Student: What is the target, and where does this antibody Fv meet it?
Target sequence: MLKRALFFSTPFCLSLRDNQLVIATKEAPNLRKSVPIEDIGVVVLEHQQTTVTLPLLNALSDRNVAVAFATATGCPTPC
Starting heavy and light variable domains: VH: QVQLQQSGAEVKKPGESLKISCEASGYNLRYLYIGWVRQMPGKGLEWMGIIDLLDSAKRYSPPFQGQVTITADRSITTAYLEWSSLKASDTAMYYCARINYYDGAGSFDPWGQGTLVTVSS VL: DIQMTQSPDSLAVSLGERATINCESSQTLLYDGSYYLDLAWYQQKPGQPPKLLISWVIRRASGVPDRFSGSGSGTSFTLTISSLQAEDVAVYYCQQEYKSLFTFGQGTRLEIK

Co-folded model of the target and the binder:
């Protein structure tokens, strides 16, 4: 089955709605995209200012989606 | 940093088979996804399908399902597009491109140079 | 399936003037209509493969000049060239991805007036 590897190299706000990963930019918060969690193989978080919600992490874990952390810079800011 | 090199132009007759290639090179080729795009003469871009070079998982655009076969050889980081029986209507430029899912995008970057396929009686 | 419709099919713009190309998506299935799909723009010059200009509606690809900008909301998106240069003569395509299905607009031909 085709699965996506998602890399987040700039600040994003990542959340869950209707079993979708909702991806929002910090510079334009109304600019959003959703990805069905069933299509995701791995999520790589490469920026410390990216935020994720606990419901999203739980949904990713329930689907055995790996979440990896890479080298990051800067301080987190909440969405 | 990723570069895509496609096989050379082809001139074929209807009913013949054909397999064209797209070889990836460069740094950091993990999570490599290759898409194939058709451009008929004077026409726009049509996505044909995508393949994950890691495990050969693939998806076809509905009009191309059953019309072509997309395969890969991970050991040489190469994707293939194959016809079992060419039609004159298959005459087109065929591009491969890396599909970049970085930052939640779904865009094509970079592109190969293209392979011109001409099918005529 | 997503259908992408560009307008106009072609346009001619004087050097140094603003060019505006529009792309309309048939996709409206994001939650309550408040979410937007990602959108990319490509430039294709004669005899060359397409080149990525913009992804994520607004983000210029590496090496793309500042005169190129993207915008959009809902199902309507715009590529703007703020000051047209001779090398900008090309066909421009918009593209969306949804659930690993990719759709291109039909293309917009840009010429010097």
């Amino acid at each position: 089955m085709l699965k996506r590897a998602l890399f987040f190299s700039t600040p994003f706000c990542l959340s869950l709605r209707d079993n979708q990963l909702v991806i929002a930019t910090k510079e334009a918060p109304n600019l959003r995209k959703s990805v069905p969690i069933e299509d995701i193989g791995v999520v790589v978080l490469e920026h410390q200012q990216t935020t994720v919600t606990l419901p999203l992490l739980n949904a990713l874990s329930d689907r055995n989606v790996a979440v990896a952390f890479a080298t990051a810079t800067g301080c987190p800011t909440p969405c | 940093q990723v570069q895509l090199q496609q096989s050379g132009a082809e001139v074929k007759k209807p009913g013949e088979s054909l397999k064209i290639s797209c070889e990836a090179s460069g740094y950091n080729l993990r999570y490599l996804y290759i898409g194939w795009v058709r451009q008929m003469p004077g026409k726009g871009l049509e996505w044909m399908g995508i393949i994950d070079l890691l495990d050969s998982a693939k998806r076809y655009s509905p009009p191309f399902q059953g019309q072509v076969t997309i395969t890969a050889d991970r050991s040489i980081t190469t994707a293939y597009l194959e016809w079992s029986s060419l039609k004159a209507s298959d005459t087109a430029m065929y591009y491969c491109a890396r599909i970049n899912y970085y930052d939640g995008a779904g865009s094509f970057d970079p592109w190969g140079q293209g392979t011109l396929v001409t099918v005529s009686s | 399936d997503i259908q992408m419709t560009q307008s106009p099919d072609s346009l001619a713009v004087s050097l140094g003037e603003r060019a505006t190309i529009n792309c309309e998506s048939s996709q409206t299935l994001l939650y309550d209509g408040s979410y937007y799909l990602d959108l990319a723009w490509y430039q294709q010059k004669p005899g060359q493969p397409p080149k990525l200009l913009i992804s994520w509606v607004i983000r210029r690809a590496s090496g793309v000049p500042d005169r190129f900008s993207g915008s959009g909301s809902g199902t309507s998106f715009t590529l703007t060239i703020s000051s047209l240069q001779a090398e900008d003569v090309a066909v421009y395509y918009c593209q969306q991805e949804y659930k690993s299905l990719f759709t291109f607009g039909q293309g917009t031909r840009l010429e010097i007036k």

Tutor: It is the CRISPR-associated protein Cas1 from Bacteroidales, possibly just one domain of it. The site takes in the N-terminal stretch through F12, strand residues R17 and I23, and the segment from L31 to D39. Antibody residues carry H: or L: and are numbered sequentially along each chain; target residues have no prefix. All structures and binding effects here come from computer prediction, not laboratory measurement.

Student: Any binding penalty from L:D32P?

Tutor: None is predicted, and no bonus either. In CDR-L1, the aspartate's salt bridge to R17 gives way to a backbone hydrogen bond with the same residue, which may compensate. The starting design remains the incumbent, our best so far.

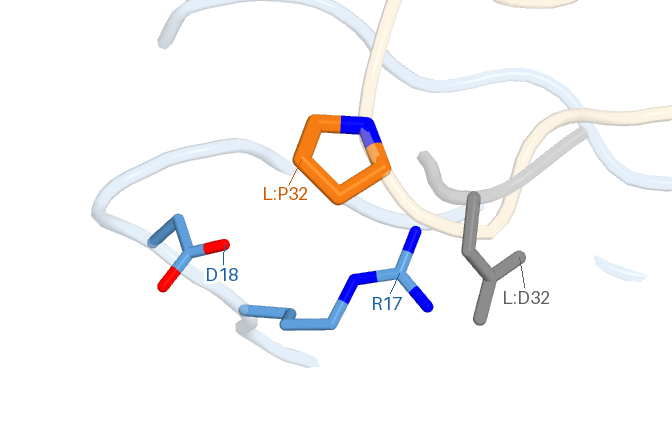
L:D32P near R17 and D18, with the old binder laid onto the new pose, the old side chain gray, the new one orange and target residues blue. Only one of the repeated predictions is pictured each time, with dashes for its possible hydrogen bonds; the text follows the consensus of the predictions, so the two can differ.

Student: Describe how H:F108L/L:Y31D/L:K99R binds compared with the incumbent.

Tutor: More tightly, by prediction, so it becomes the incumbent. In CDR-L3, L:R99 keeps the lysine's packing against P36 and adds salt bridges to E38 and D39. L:D31 trades the tyrosine's packing on R17 for a salt bridge, though it sits near the like-charged D18. Position H:108 makes no lasting contact with either side chain. Better charge pairing is a plausible cause, but no single change can claim the credit.

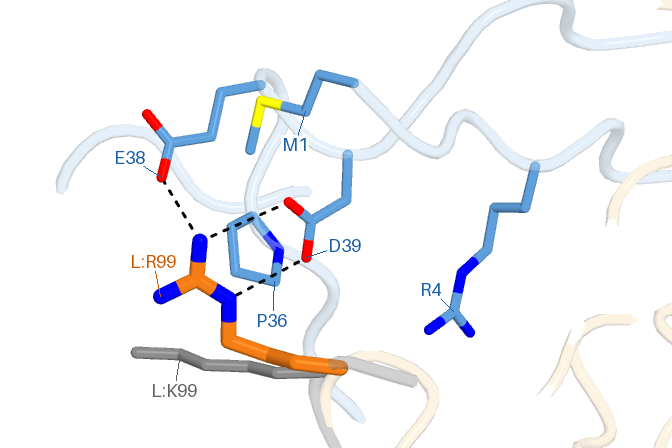
L:K99R with M1, R4, P36, E38 and D39.

Student: Is H:Y102K a stronger or weaker binder than the incumbent?

Tutor: Neither; it is predicted to be about on par, and the incumbent stays. The CDR-H3 tyrosine lies against F7 and S9 and hydrogen-bonds to E46, whereas lysine only grazes F7 and S9. Neighboring H:Y101 picks up L6, perhaps offsetting the loss.

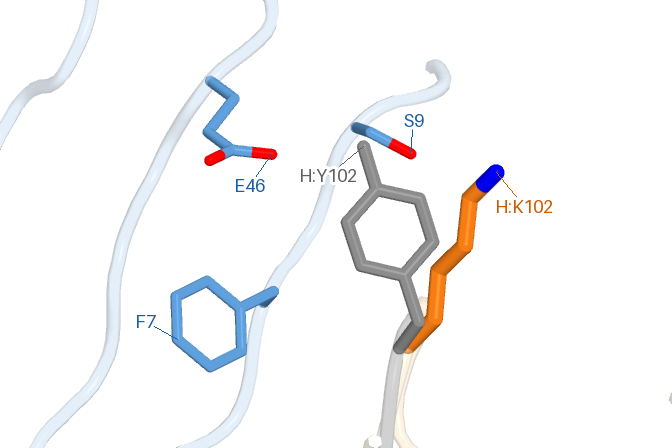
H:Y102K with F7, S9 and E46.

Student: Say whether H:R59E/L:R99N raises binding.

Tutor: It doesn't; predicted binding falls, and both changes are dropped. In CDR-H2, glutamate rests against L2, which arginine hardly reaches. But the short, neutral L:N99 loses the salt bridges to E38 and D39 and most of the contact with P36. That is the likelier cost, despite some new packing elsewhere.

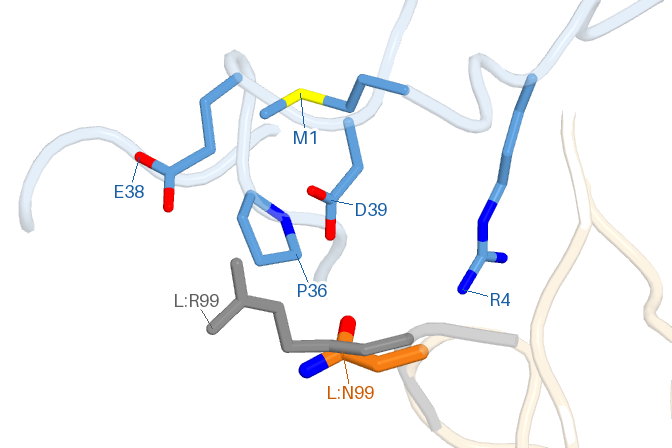
L:R99N with M1, R4, P36, E38 and D39.

Student: Does H:R59K impair binding?

Tutor: No, it improves predicted binding and is carried forward. Arginine and lysine are both positive and both merely brush L2, so the contacts don't explain the gain.

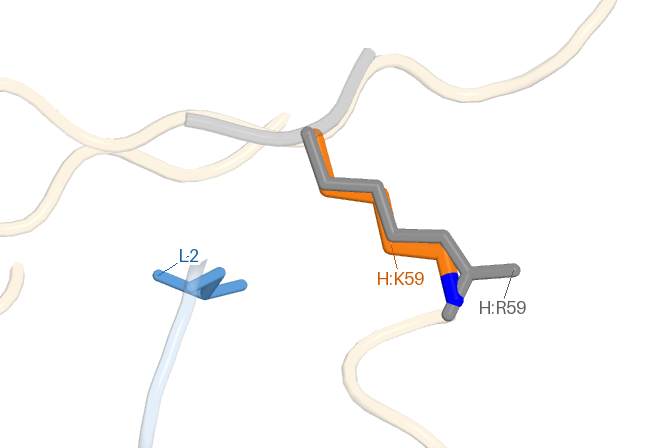
H:R59K beside L2.

Student: Quick sanity check on H:Y31N/L:R59L: gain, loss, or wash?

Tutor: A large predicted loss, so the incumbent holds. In CDR-H1, H:Y31 covers a hydrophobic patch formed by A5, F7 and V42; the small, polar asparagine only skims A5 and F7. In CDR-L2, leucine gives up the arginine's hydrogen bond to T10 and salt bridge to E27. H:R30 gains contacts with F7 and E46, apparently too little to compensate. Either change could be responsible.

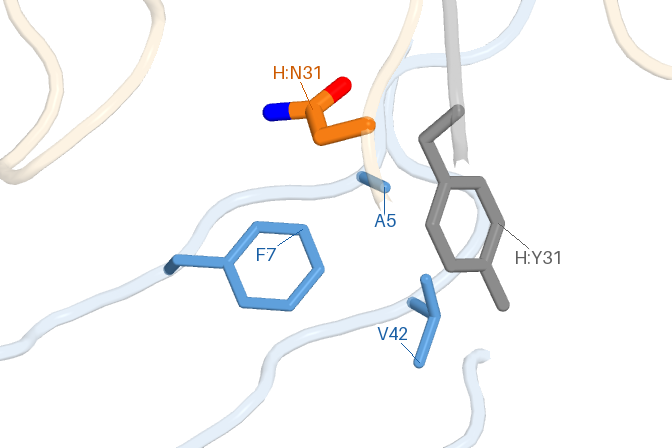
H:Y31N with A5, F7 and V42.

Student: Any binding penalty from H:Y101L/L:R59E?

Tutor: None; the prediction is a bonus, making this the incumbent. In CDR-H3, tyrosine packs against R4, while leucine packs against F7 and forms a backbone-to-backbone hydrogen bond with it. Hydrophobic contact plus main-chain pairing plausibly suits this exposed strand. The gain comes even though L:E59 has no lasting target contact and H:D103 loses its contacts with S9 and T10. The old L:R59 bonds therefore look dispensable, which points toward H:Y31N as the previous variant's problem.

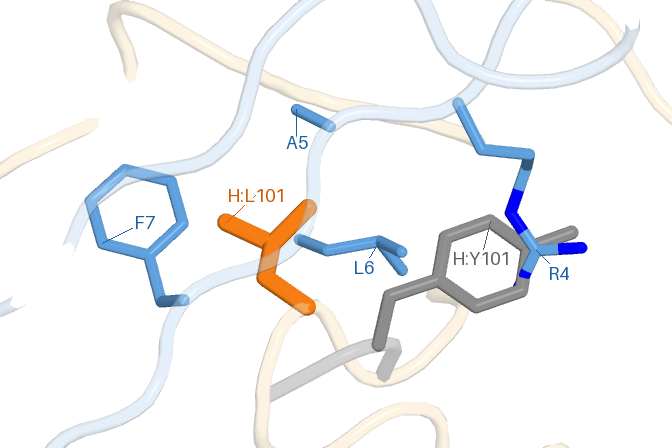
H:Y101L with R4, A5, L6 and F7.

Student: Describe how H:D103W/L:R99F binds compared with the incumbent.

Tutor: Far more weakly in the model, so neither change stays. Tryptophan keeps the aspartate's contact with F12 and reaches T25, but the backbone hydrogen bond to F7 disappears. Phenylalanine lies against P36 and D39 yet cannot form the arginine's salt bridges. Added bulk seems a poor exchange for these polar links, though the two effects can't be separated.

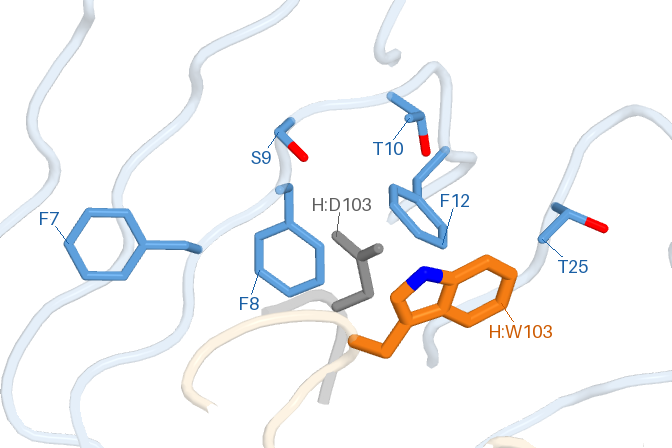
H:D103W with F7, F8, S9, T10, F12 and T25.

Student: Is H:Y31F/H:G106P stronger or weaker than the incumbent?

Tutor: Weaker, as modelled, and it is set aside. Phenylalanine covers A5, F7 and V42 just as tyrosine does. Proline replaces a CDR-H3 glycine that barely meets K33, and it presses on R4. Although H:L101 and H:D103 gain contacts, H:G104 loses its backbone hydrogen bond to K33 and H:Y102 leaves S9. Proline may be distorting the loop, but the missing tyrosine hydroxyl could also matter.

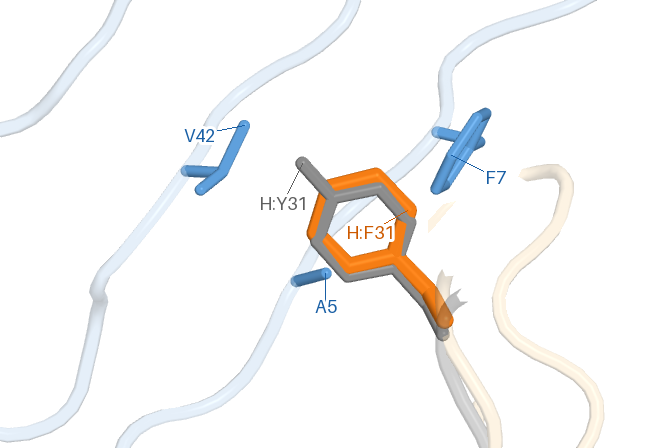
H:Y31F with A5, F7 and V42.

Student: Say whether L:D32P raises binding on the present incumbent.

Tutor: It doesn't; predicted binding is flat, and the aspartate stays. Proline gives up the R17 salt bridge and only brushes D18, while L:Y35 gains packing on R32. With the same result in both backgrounds, this salt bridge appears optional.

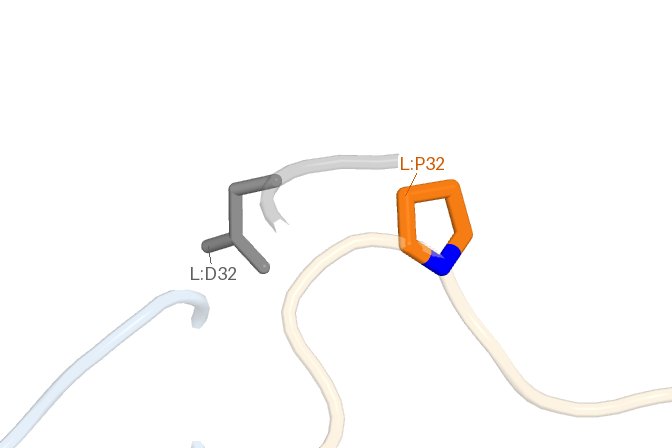
L:D32P, with the old binder laid onto the new pose and no target residue close enough to draw.

Student: Does L:E97Y/L:Y98L impair binding?

Tutor: Yes, predicted binding is severely impaired, and the variant is discarded. In the incumbent's CDR-L3, L:E97 forms salt bridges with R4 and K33, while L:Y98 lightly touches S34 and P36. The variant cannot be placed reliably, so its contacts are unknown. Removing the acid that pairs with those basic residues is the natural suspect, but that is an inference.

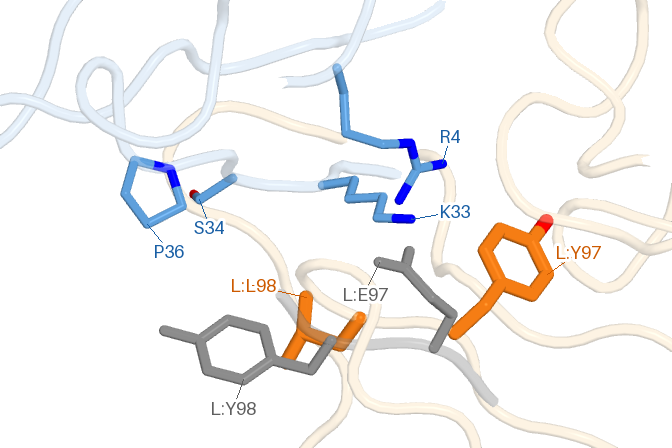
L:E97Y/L:Y98L laid onto the earlier design's pose, with R4, K33, S34 and P36.

Student: Quick sanity check on L:Y36D/L:R99M: gain, loss, or wash?

Tutor: A predicted loss, leaving the incumbent in place. In CDR-L1, L:Y36 packs against R32, whereas aspartate makes only glancing contact with R32, K33 and S34. Methionine lies along P36, E38 and D39 but has no charge to pair with the acids. Every neutral replacement of L:R99 accompanies a decline, suggesting that charge matters, though each comes with another change.

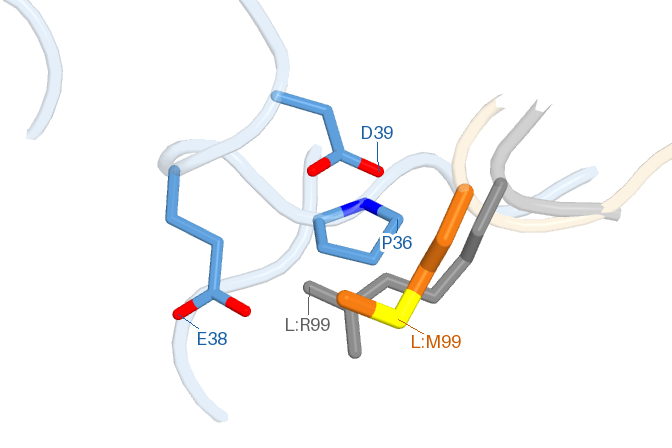
L:R99M with P36, E38 and D39.

Student: Any binding penalty from H:Y31F/H:Y33Q?

Tutor: Yes, a predicted penalty, so both tyrosines stay. H:F31 again preserves the hydrophobic contacts. In CDR-H1, H:Y33 lies across L2, K3 and R4 and hydrogen-bonds to the backbones of K3 and A5; glutamine keeps only the bond to K3. L:S100 also loses its hydrogen bond to R4. The lost ring at H:33 seems the likelier cause, though H:Y31F is never assessed alone.

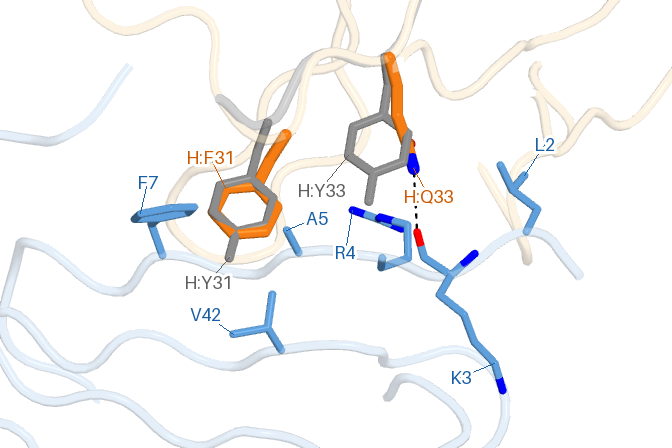
H:Y33Q and H:Y31F with L2, K3, R4, A5, F7 and V42.

Student: Describe how H:I50K/H:D103E binds compared with the incumbent.

Tutor: Much more weakly, the prediction says, so it is not kept. In the incumbent, H:I50 of CDR-H2 sits against L2, and H:D103 touches F12 and pairs its backbone with F7. No trustworthy pose emerges for the variant. Lysine may put a charge into a hydrophobic contact, or the longer glutamate may disturb CDR-H3.

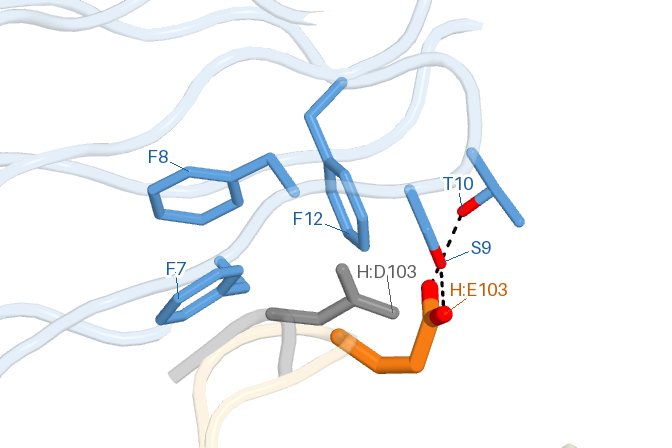
H:D103E with F7, F8, S9, T10 and F12.

Student: Is H:G106Y stronger or weaker than the incumbent?

Tutor: Weaker, by prediction, so glycine stays. Where glycine only grazes K33, tyrosine packs against R4 and hydrogen-bonds to the A5 backbone. However, H:Y33 loses its packing on K3 and R4, and H:I50 loses L2. The ring seems to crowd out existing contacts. Together with the proline variant, this suggests that the position is best left small.

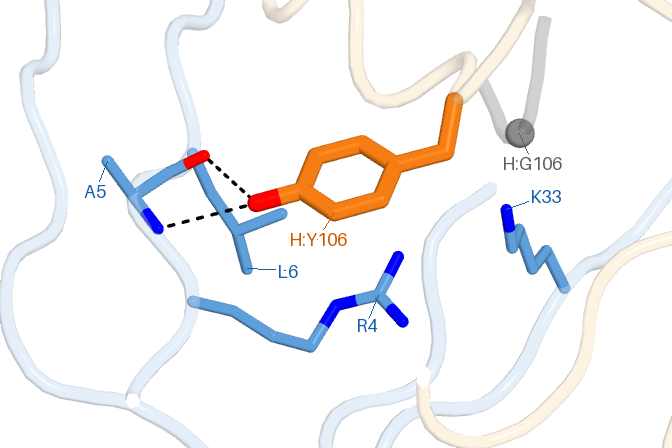
H:G106Y with R4, A5, L6 and K33.

Student: Which design comes out best overall?

Tutor: The one carrying H:R59K/H:Y101L/H:F108L/L:Y31D/L:R59E/L:K99R. It is predicted to bind far better than the start, with a confidently modelled interface.
Its sequences: VH: QVQLQQSGAEVKKPGESLKISCEASGYNLRYLYIGWVRQMPGKGLEWMGIIDLLDSAKKYSPPFQGQVTITADRSITTAYLEWSSLKASDTAMYYCARINLYDGAGSLDPWGQGTLVTVSS VL: DIQMTQSPDSLAVSLGERATINCESSQTLLDDGSYYLDLAWYQQKPGQPPKLLISWVIERASGVPDRFSGSGSGTSFTLTISSLQAEDVAVYYCQQEYRSLFTFGQGTRLEIK

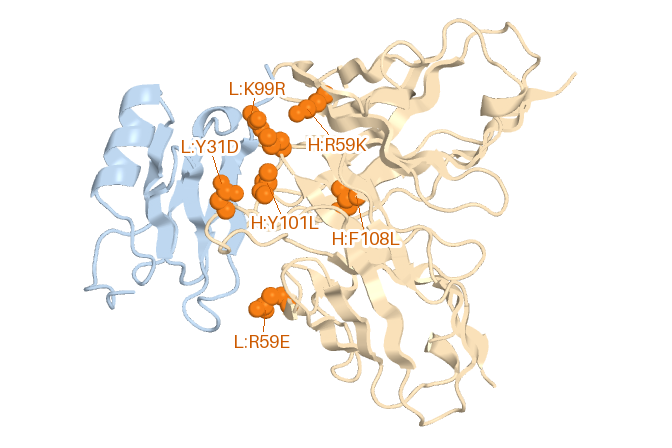
The whole final complex, with the target pale blue, the binder pale orange and side chains that differ from the start as orange spheres.

Student: So what does this target want from a binder?

Tutor: The predictions favor a close cover over its N-terminal stretch: an aromatic ring at H:31 on A5, F7 and V42, tyrosine at H:33 along L2 to A5, and a hydrophobic H:I50 against L2. H:L101 and H:D103 supply backbone hydrogen bonds to F7, with glycine at H:106 apparently leaving room for neighboring contacts.

On the light chain, they favor complementary charges: L:E97 facing R4 and K33, and L:R99 facing E38 and D39. L:Y36 lies against R32. L:D38 also pairs with K33, and L:W56 spans F12, I23 and L31 to K33, though neither is varied. Lysine is preferred at H:59 for no evident reason, while L:32 and H:102 tolerate the substitutions tried.

The predictions argue against neutralizing L:E97 or L:R99, replacing the CDR-H1 tyrosines with smaller polar residues, putting charge at H:50, or adding bulk at H:103 or H:106. Most of those warnings rest on paired changes, so the blame on any one residue remains tentative.